Researcher: What are we starting from?

Modeller: A nanobody against an aryl-sulfate sulfotransferase N-terminal domain-containing protein from Bacillota.

The target sequence is MTNPYGTNTTSVYMYFKTSDELQATYTIHCEGYNDFSRTLNNNTLSGYTTNHEYLLVGAISGQINTITVTLTNKQGNPVDTLSWSYNAPSLQGGD

The starting nanobody is EVQLLESGGGLVQPGGSLRLSCAASGRTSSIKAMAWFRQAPGKERELVSEIHDDGDTFYADSVKGRFTISRDNSKNTLYLQMNSLKPEDTAVYYCNAHTLRGRRPTQYWGQGTLVTVSS

The two are predicted to dock like this:
């Protein structure tokens, strides 16, 4: 099984607020690579919050990545989904 | 600026164990995630394991159940406990840190430490 991250990954800054306490799960899709998903949480609180400031890791550098964020309430119901394209910069020196 | 220094690599027999360390220095309070990557000869660098500042962890399928990532915040040191090592784990292991300061993400790499699993 190939590593879904490839050679060098980049990070994506994300900031938003919600009126209800919600938990975020993100998926990064990059053509030619396996999808990567992670539920963002605080181990103590399971990640339900109104203030969402995350550094998402796993985007493939130099590639167009589709990032999807699903917001779930405490009852386990998805209440919103956000998706956008992120053209990850190439890292200097190809490292 | 963050500097990363790996240690703990070496030669070990199949089935053996090693613990890698990565000491972080500089603006370490800006670190949001740390990871171990590895690069075997002739292969691309691949993610092995990652730990976020909230304690959440990720493991590549090939190491799940055998490797454990941890971080000692008081020492600003990242660890990788590697058990049940296989020849396929032979690689240079790199420490990686993702930082965020004033909405600016930055990525830092260590120089690497060699792990050889061979009889």
């Amino acid at each position: 099984m190939t590593n879904p991250y490839g050679t060098n990954t980049t990070s994506v800054y994300m900031y938003f607020k919600t009126s209800d306490e919600l938990q975020a799960t993100y998926t990064i899709h990059c053509e030619g690579y396996n999808d990567f998903s992670r539920t963002l949480n605080n181990n103590t609180l399971s990640g339900y919050t109104t203030n969402h400031e995350y550094l998402l890791v796993g985007a493939i550098s130099g590639q167009i990545n589709t990032i999807t964020v699903t917001l779930t309430n405490k009852q386990g119901n998805p209440v919103d989904t956000l998706s956008w394209s992120y053209n990850a910069p190439s890292l200097q020196g190809g490292d | 600026e963050v500097q990363l220094l790996e240690s703990g690599g070496g030669l070990v027999q199949p089935g053996g164990s090693l613990r890698l360390s990565c000491a972080a220095s500089g603006r370490t309070s800006s670190i949001k995630a740390m990871a171990w990557f590895r690069q075997a000869p002739g292969k691309e660098r691949e993610l092995v394991s990652e730990i976020h500042d909230d304690g959440d962890t990720f493991y590549a399928d090939s190491v799940k159940g055998r490797f454990t990532i941890s971080r000692d915040n008081s020492k600003n040191t990242l660890y990788l406990q590697m058990n049940s090592l296989k020849p396929e784990d032979t690689a240079v292991y790199y420490c990686n840190a993702h930082t965020l300061r004033g909405r600016r993400p930055t990525q830092y790499w260590g120089q690497g430490t060699l792990v050889t699993v061979s009889s």

Structures and binding outcomes here are all computed predictions, not measurements. Numbering is sequential along each chain, not an antibody scheme.

Researcher: How does it sit?

Modeller: CDR2 surrounds target Arg38: Glu50 and Asp56 form salt bridges, His52 hydrogen-bonds and Phe58 packs against it. The binder's Lys32 and Pro105 rest on target Leu55, while CDR3's Leu100 and Arg103 cover target Tyr13.

Researcher: Is Asp54Leu with Arg103Tyr bad news for binding?

Modeller: Yes, predicted binding falls. Asp54 in CDR2 only grazes target Asn41 and Asn43, and Arg103 lies on target Tyr13. The variant has no reliable pose, so its contacts can't explain the loss.

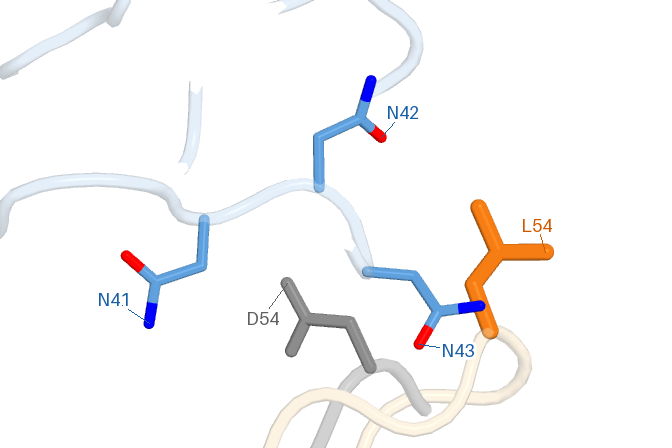
Asp54Leu near target Asn41, Asn42 and Asn43, with the old side chain gray, the new orange and target residues blue. Throughout, dashed lines are the polar contacts of just the one model drawn; the discussion ignores those that don't recur across predictions.

Researcher: Does Asp54Leu with Arg101Tyr improve binding, or is it a liability?

Modeller: It's a predicted liability. Arg101 in CDR3 has no stable contact to lose, yet the variant's placement is uncertain, leaving the cause unclear.

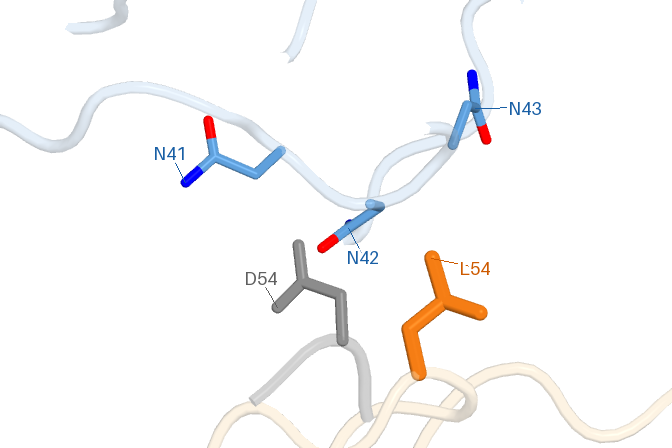
Asp54Leu beside target Asn41, Asn42 and Asn43.

Researcher: Would dropping Asp56Asn with Thr57Ile mean missing a better binder?

Modeller: No, predicted binding declines. Thr57 makes no lasting contact, but neutralizing Asp56 removes a charge paired with target Arg38. That may matter, though no trustworthy pose emerges.

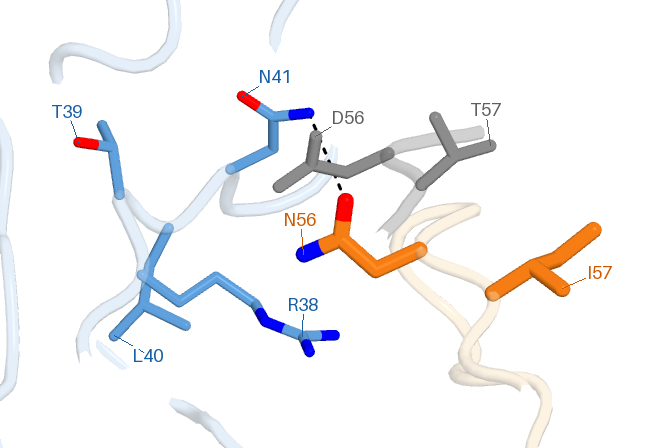
Asp56Asn and Thr57Ile near target Arg38 to Asn41.

Researcher: True or false: His52Gln with Asp56Ser costs some binding.

Modeller: True, as modelled. Both mutations replace partners of target Arg38, removing a ring and a negative charge. Without a dependable pose, weaker pairing there is only an inference.

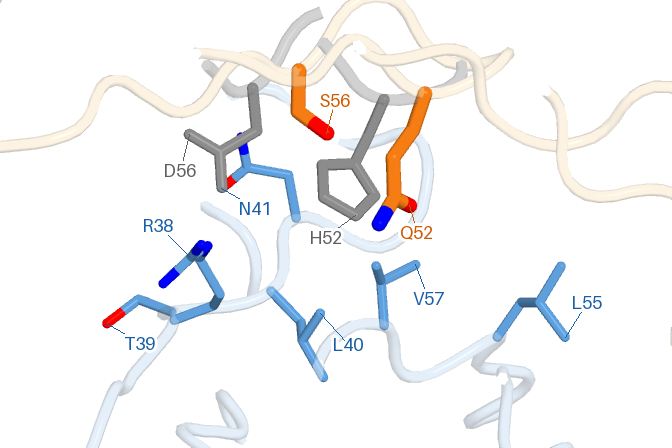
His52Gln and Asp56Ser with target Arg38, Asn41 and Leu55.

Researcher: Assess whether Lys32Trp with Asp54Ser damages binding.

Modeller: It does; predicted binding suffers. Tryptophan is much bulkier than CDR1's Lys32, which lies on target Leu55, but the pose is too uncertain to blame either mutation.

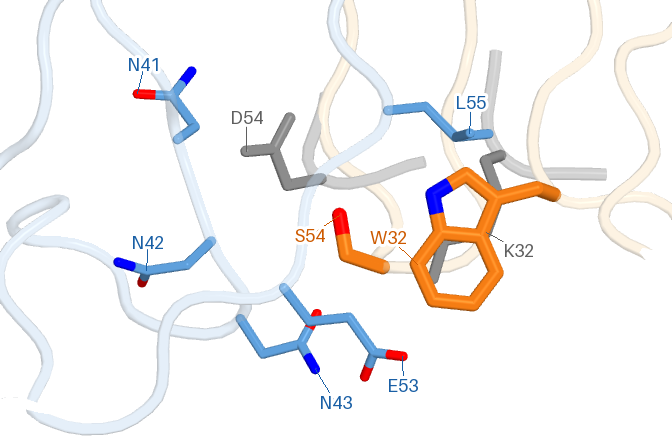
Lys32Trp and Asp54Ser with target Asn41, Glu53 and Leu55.

Researcher: After Ala33Ile with Glu50Asp, does the binder attach better?

Modeller: Yes, far better in prediction, and this becomes the current lead. Ile33 reaches target Leu55, a hydrophobic partner that alanine never steadily touched. The shorter Asp50 keeps the salt bridge to target Arg38 and hydrogen-bonds to target Tyr5.

The pose shifts: framework Phe37 gains target Tyr5 and Gly6, and Pro105 gains target Ser11. Asp56 loses its salt bridge, Phe58 leaves target Phe36, and His98 leaves target Val57. Neither mutation can take sole credit.

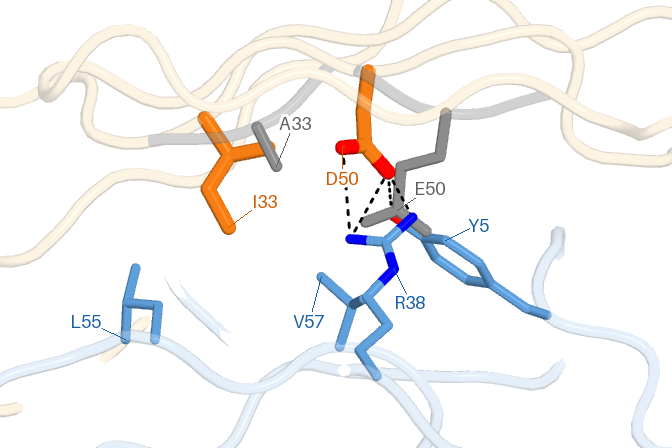
Ala33Ile and Glu50Asp with target Tyr5, Arg38, Leu55 and Val57.

Researcher: Is Asp54Met with Leu100Tyr bad news?

Modeller: Yes, predicted binding drops sharply. Met54 loses the hydrogen bond Asp54 now makes to target Asn41. Tyr100 keeps target Tyr13 but loses Leu55. The binder moves, and Phe37, Arg103 and Pro105 each lose a contact, perhaps because the larger ring fits poorly.

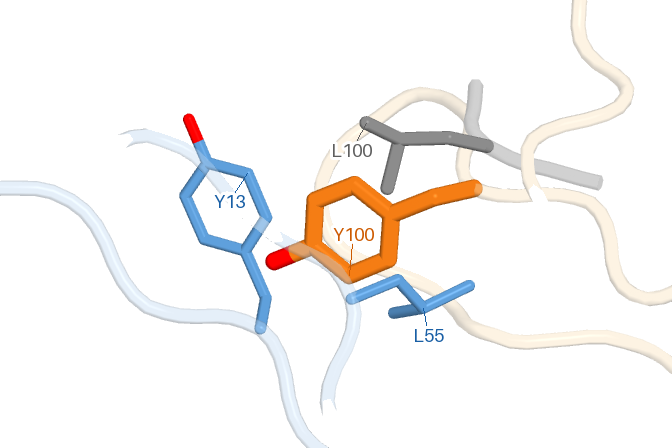
Leu100Tyr with target Tyr13 and Leu55.

Researcher: Is Phe58Met with Pro105Ile an improvement or a liability?

Modeller: A liability, by prediction. Met58 keeps target Arg38 and adds Phe36, Ile105 trades target Ser11 for Val12, and Asp56 regains its salt bridge. These contacts don't explain the decline, though losing proline's rigidity might contribute.

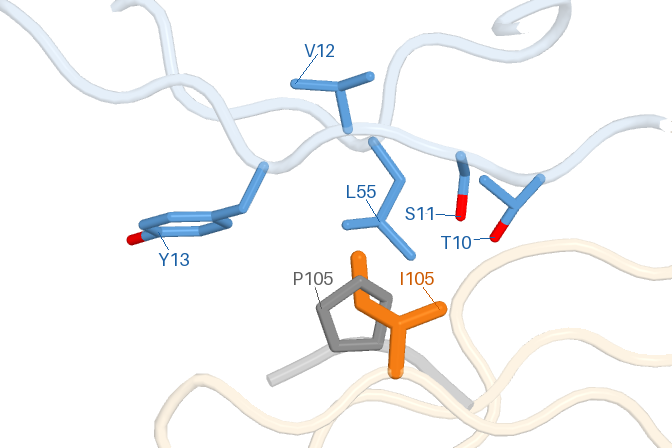
Pro105Ile with target Ser11, Val12 and Leu55.

Researcher: If I drop Asp56Asn with Pro105Phe, do I miss a better binder?

Modeller: No, expected binding is much weaker. In the current lead, Asp56 hydrogen-bonds to target Tyr54 and the backbone of Asn41 and Asn43, a role that suits a carboxylate. Pro105 sits against target Ser11 and Leu55. Either could be disturbed, but the variant has no credible pose.

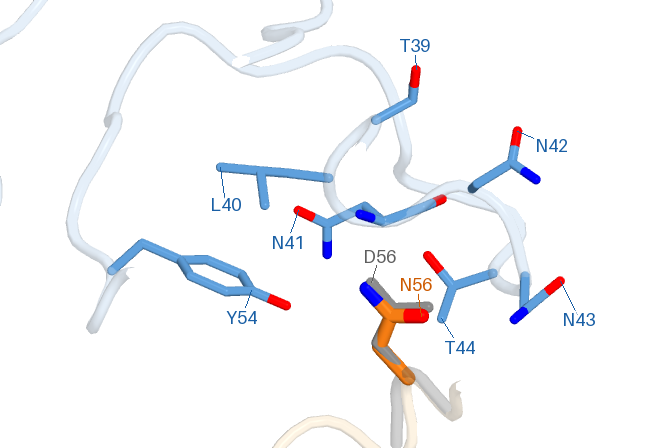
Asp56Asn, laid onto the earlier design's pose, near target Asn41, Asn43 and Tyr54.

Researcher: True or false: Phe58Leu with Gln107Tyr sacrifices binding.

Modeller: True, with a large predicted loss. Leu58 keeps target Arg38 and adds Tyr5. CDR3's Gln107 hydrogen-bonds to the backbone of target Thr9, whereas tyrosine merely brushes nearby residues, a plausible cost. Phe37 also loses target Gly6.

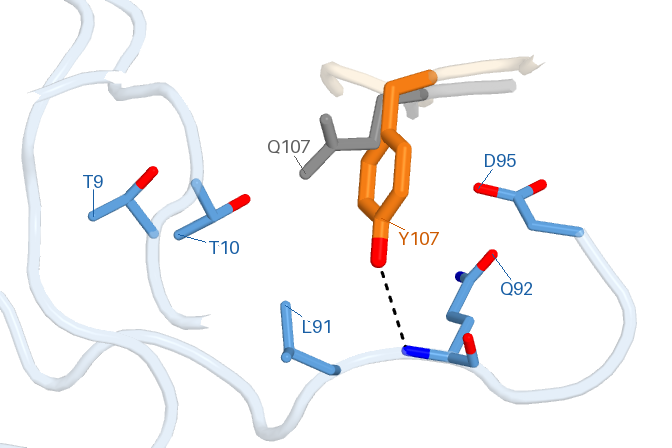
Gln107Tyr with target Thr9, Thr10 and Leu91.

Researcher: Assess whether His52Leu with Gly55Asn harms binding.

Modeller: It does, in the model. His52 hydrogen-bonds to target Arg38 and Tyr54 and packs against the latter. Leucine cannot form those bonds and only skims Arg38, which probably hurts. The binder's Asn55 finds no steady partner.

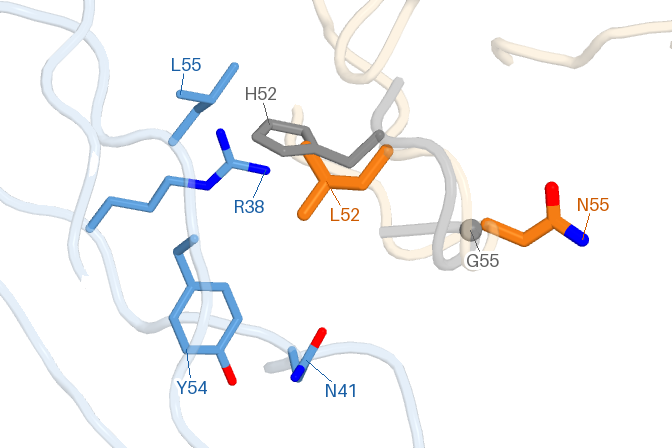
His52Leu and Gly55Asn with target Arg38 and Tyr54.

Researcher: Does the binder hold on better after Phe58Trp with Pro105Asp?

Modeller: No, it is predicted to hold far less well. Trp58 still meets target Arg38 and Asp105 hydrogen-bonds to target Ser11, but the pose shifts. A charge against hydrophobic target Leu55 may be costly.

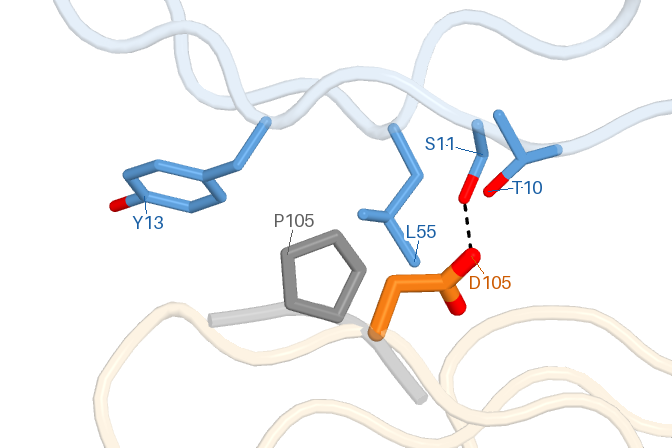
Pro105Asp with target Ser11 and Leu55.

Researcher: Is Phe58His with Gln107Asn bad news?

Modeller: Yes, the predicted loss is large. Histidine offers target Arg38 a smaller, more polar ring, and asparagine may fall short of target Thr9. No reliable pose supports either guess.

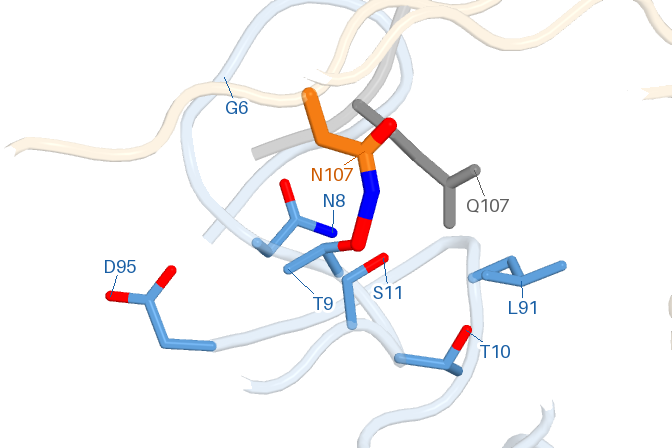
Gln107Asn near target Thr9, Thr10 and Ser11.

Researcher: Does Thr57Asn with Arg103Leu help or hinder?

Modeller: Neither; predicted binding is about level, so the current lead stays. Asn57 keeps a backbone hydrogen bond to target Asn43 and adds another bond to it. Leu103 loses arginine's hydrogen bond to target Tyr13 but still packs there. The changes may offset each other.

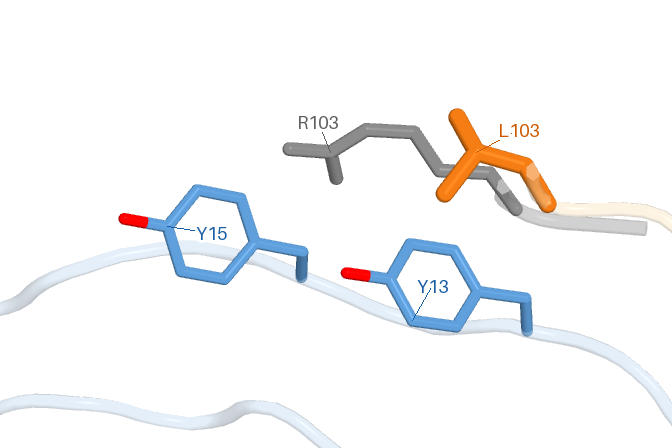
Arg103Leu with target Tyr13 and Tyr15.

Researcher: Would discarding Asp54Tyr with Leu100Phe lose a better binder?

Modeller: No, computed binding falls steeply. The new tyrosine swaps a hydrogen bond to target Asn41 for packing on target Asn41 and Tyr54. Phe100 keeps leucine's partners, but Phe37 loses target Tyr5. Both aromatic replacements for Leu100 accompany large losses, hinting at limited room.

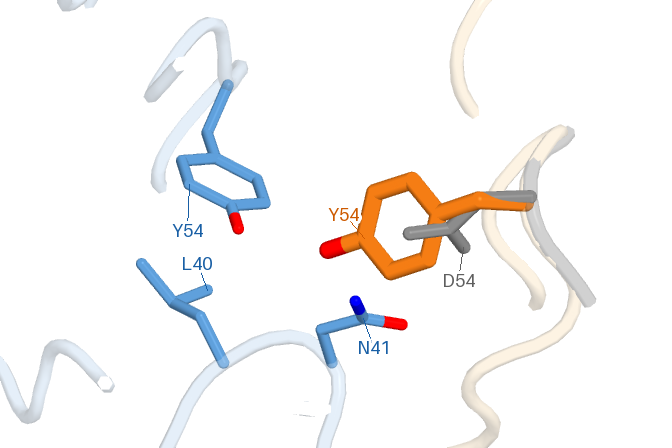
Asp54Tyr with target Leu40, Asn41 and Tyr54.

Researcher: True or false: Asp54Leu with Arg103Tyr costs the current lead some binding.

Modeller: False; it gains predicted binding and becomes the current lead. Leu54 gives up the hydrogen bond to target Asn41 and packs on target Tyr54. Tyr103 keeps packing on target Tyr13, without arginine's hydrogen bond. Both suit aromatic partners. This pair hurt the starting design, so its benefit seems to depend on the pose that came with Ile33 and Asp50.

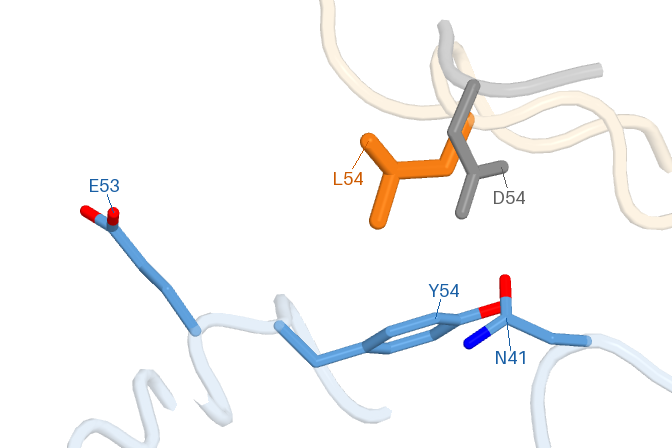
Asp54Leu with target Asn41, Glu53 and Tyr54.

Researcher: Assess whether Gly55Arg with Asp56Tyr damages binding.

Modeller: It does; modelled binding weakens. Arg55 finds no steady partner. Tyr56 packs on target Asn41, Asn42 and Tyr54 but loses aspartate's hydrogen bonds to them, a likely cost. Asp50 gains a bond to target Tyr5, while Leu54 and His98 lose packing.

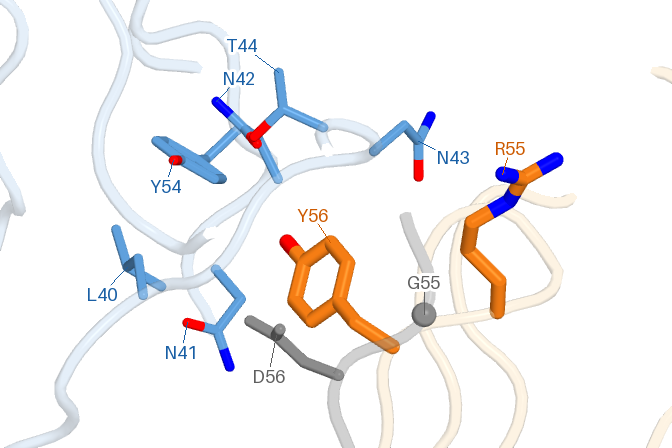
Gly55Arg and Asp56Tyr with target Asn41, Asn42 and Tyr54.

Researcher: After Asp50Ser with Tyr108Phe, is attachment stronger?

Modeller: No, far weaker in prediction. Ser50 loses the salt bridge to target Arg38, the likelier cause, since CDR3 position 108 makes no stable contact either way. Phe37 and His98 also lose packing on target Gly6 and Ser11, respectively.

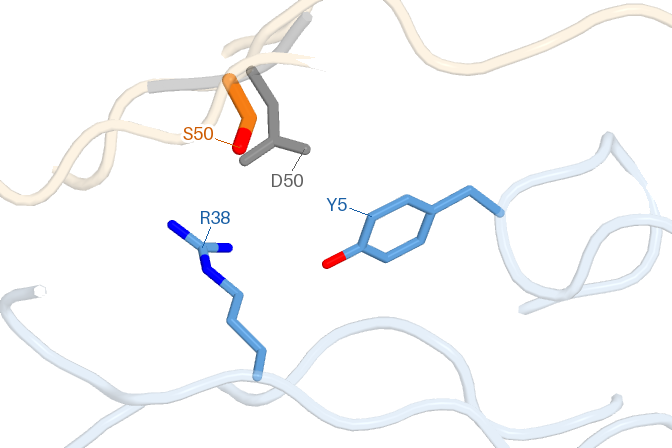
Asp50Ser with target Tyr5 and Arg38.

Researcher: Which design comes out best overall?

Modeller: The one carrying Ala33Ile, Glu50Asp, Asp54Leu and Arg103Tyr. It is predicted to bind far better than the start, with moderate confidence in its interface.

Its sequence is EVQLLESGGGLVQPGGSLRLSCAASGRTSSIKIMAWFRQAPGKERELVSDIHDLGDTFYADSVKGRFTISRDNSKNTLYLQMNSLKPEDTAVYYCNAHTLRGYRPTQYWGQGTLVTVSS

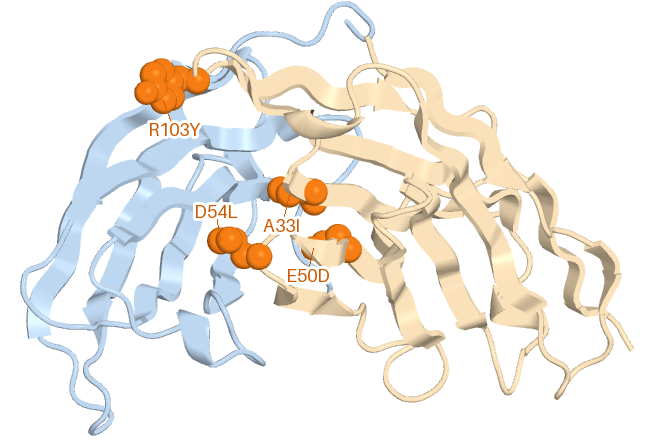
The final complex, target pale blue and binder pale orange, with side chains that differ from the start as orange spheres.

Researcher: What does this target want from a binder?

Modeller: The predictions favor a short acid at binder position 50 facing target Arg38, with Phe58 alongside. They favor hydrophobic packing by Ile33 and Pro105 on target Leu55, Leu54 on target Tyr54, and Leu100 and Tyr103 on target Tyr13. His52 sits against target Tyr54, while framework Phe37, Arg45, Leu47 and Trp109 cover target Tyr5 to Thr7. Hydrogen bonds come from Asp56 to the target's Asn41 loop, His98 to target Ser11, and Gln107 to target Thr9.

They disfavor removing the binder's acids at 50 or 56, putting aromatics at 100, and replacing His52, Phe58, Pro105 or Gln107. Every round pairs two mutations, so these preferences are inferred, and they may hold only in this pose.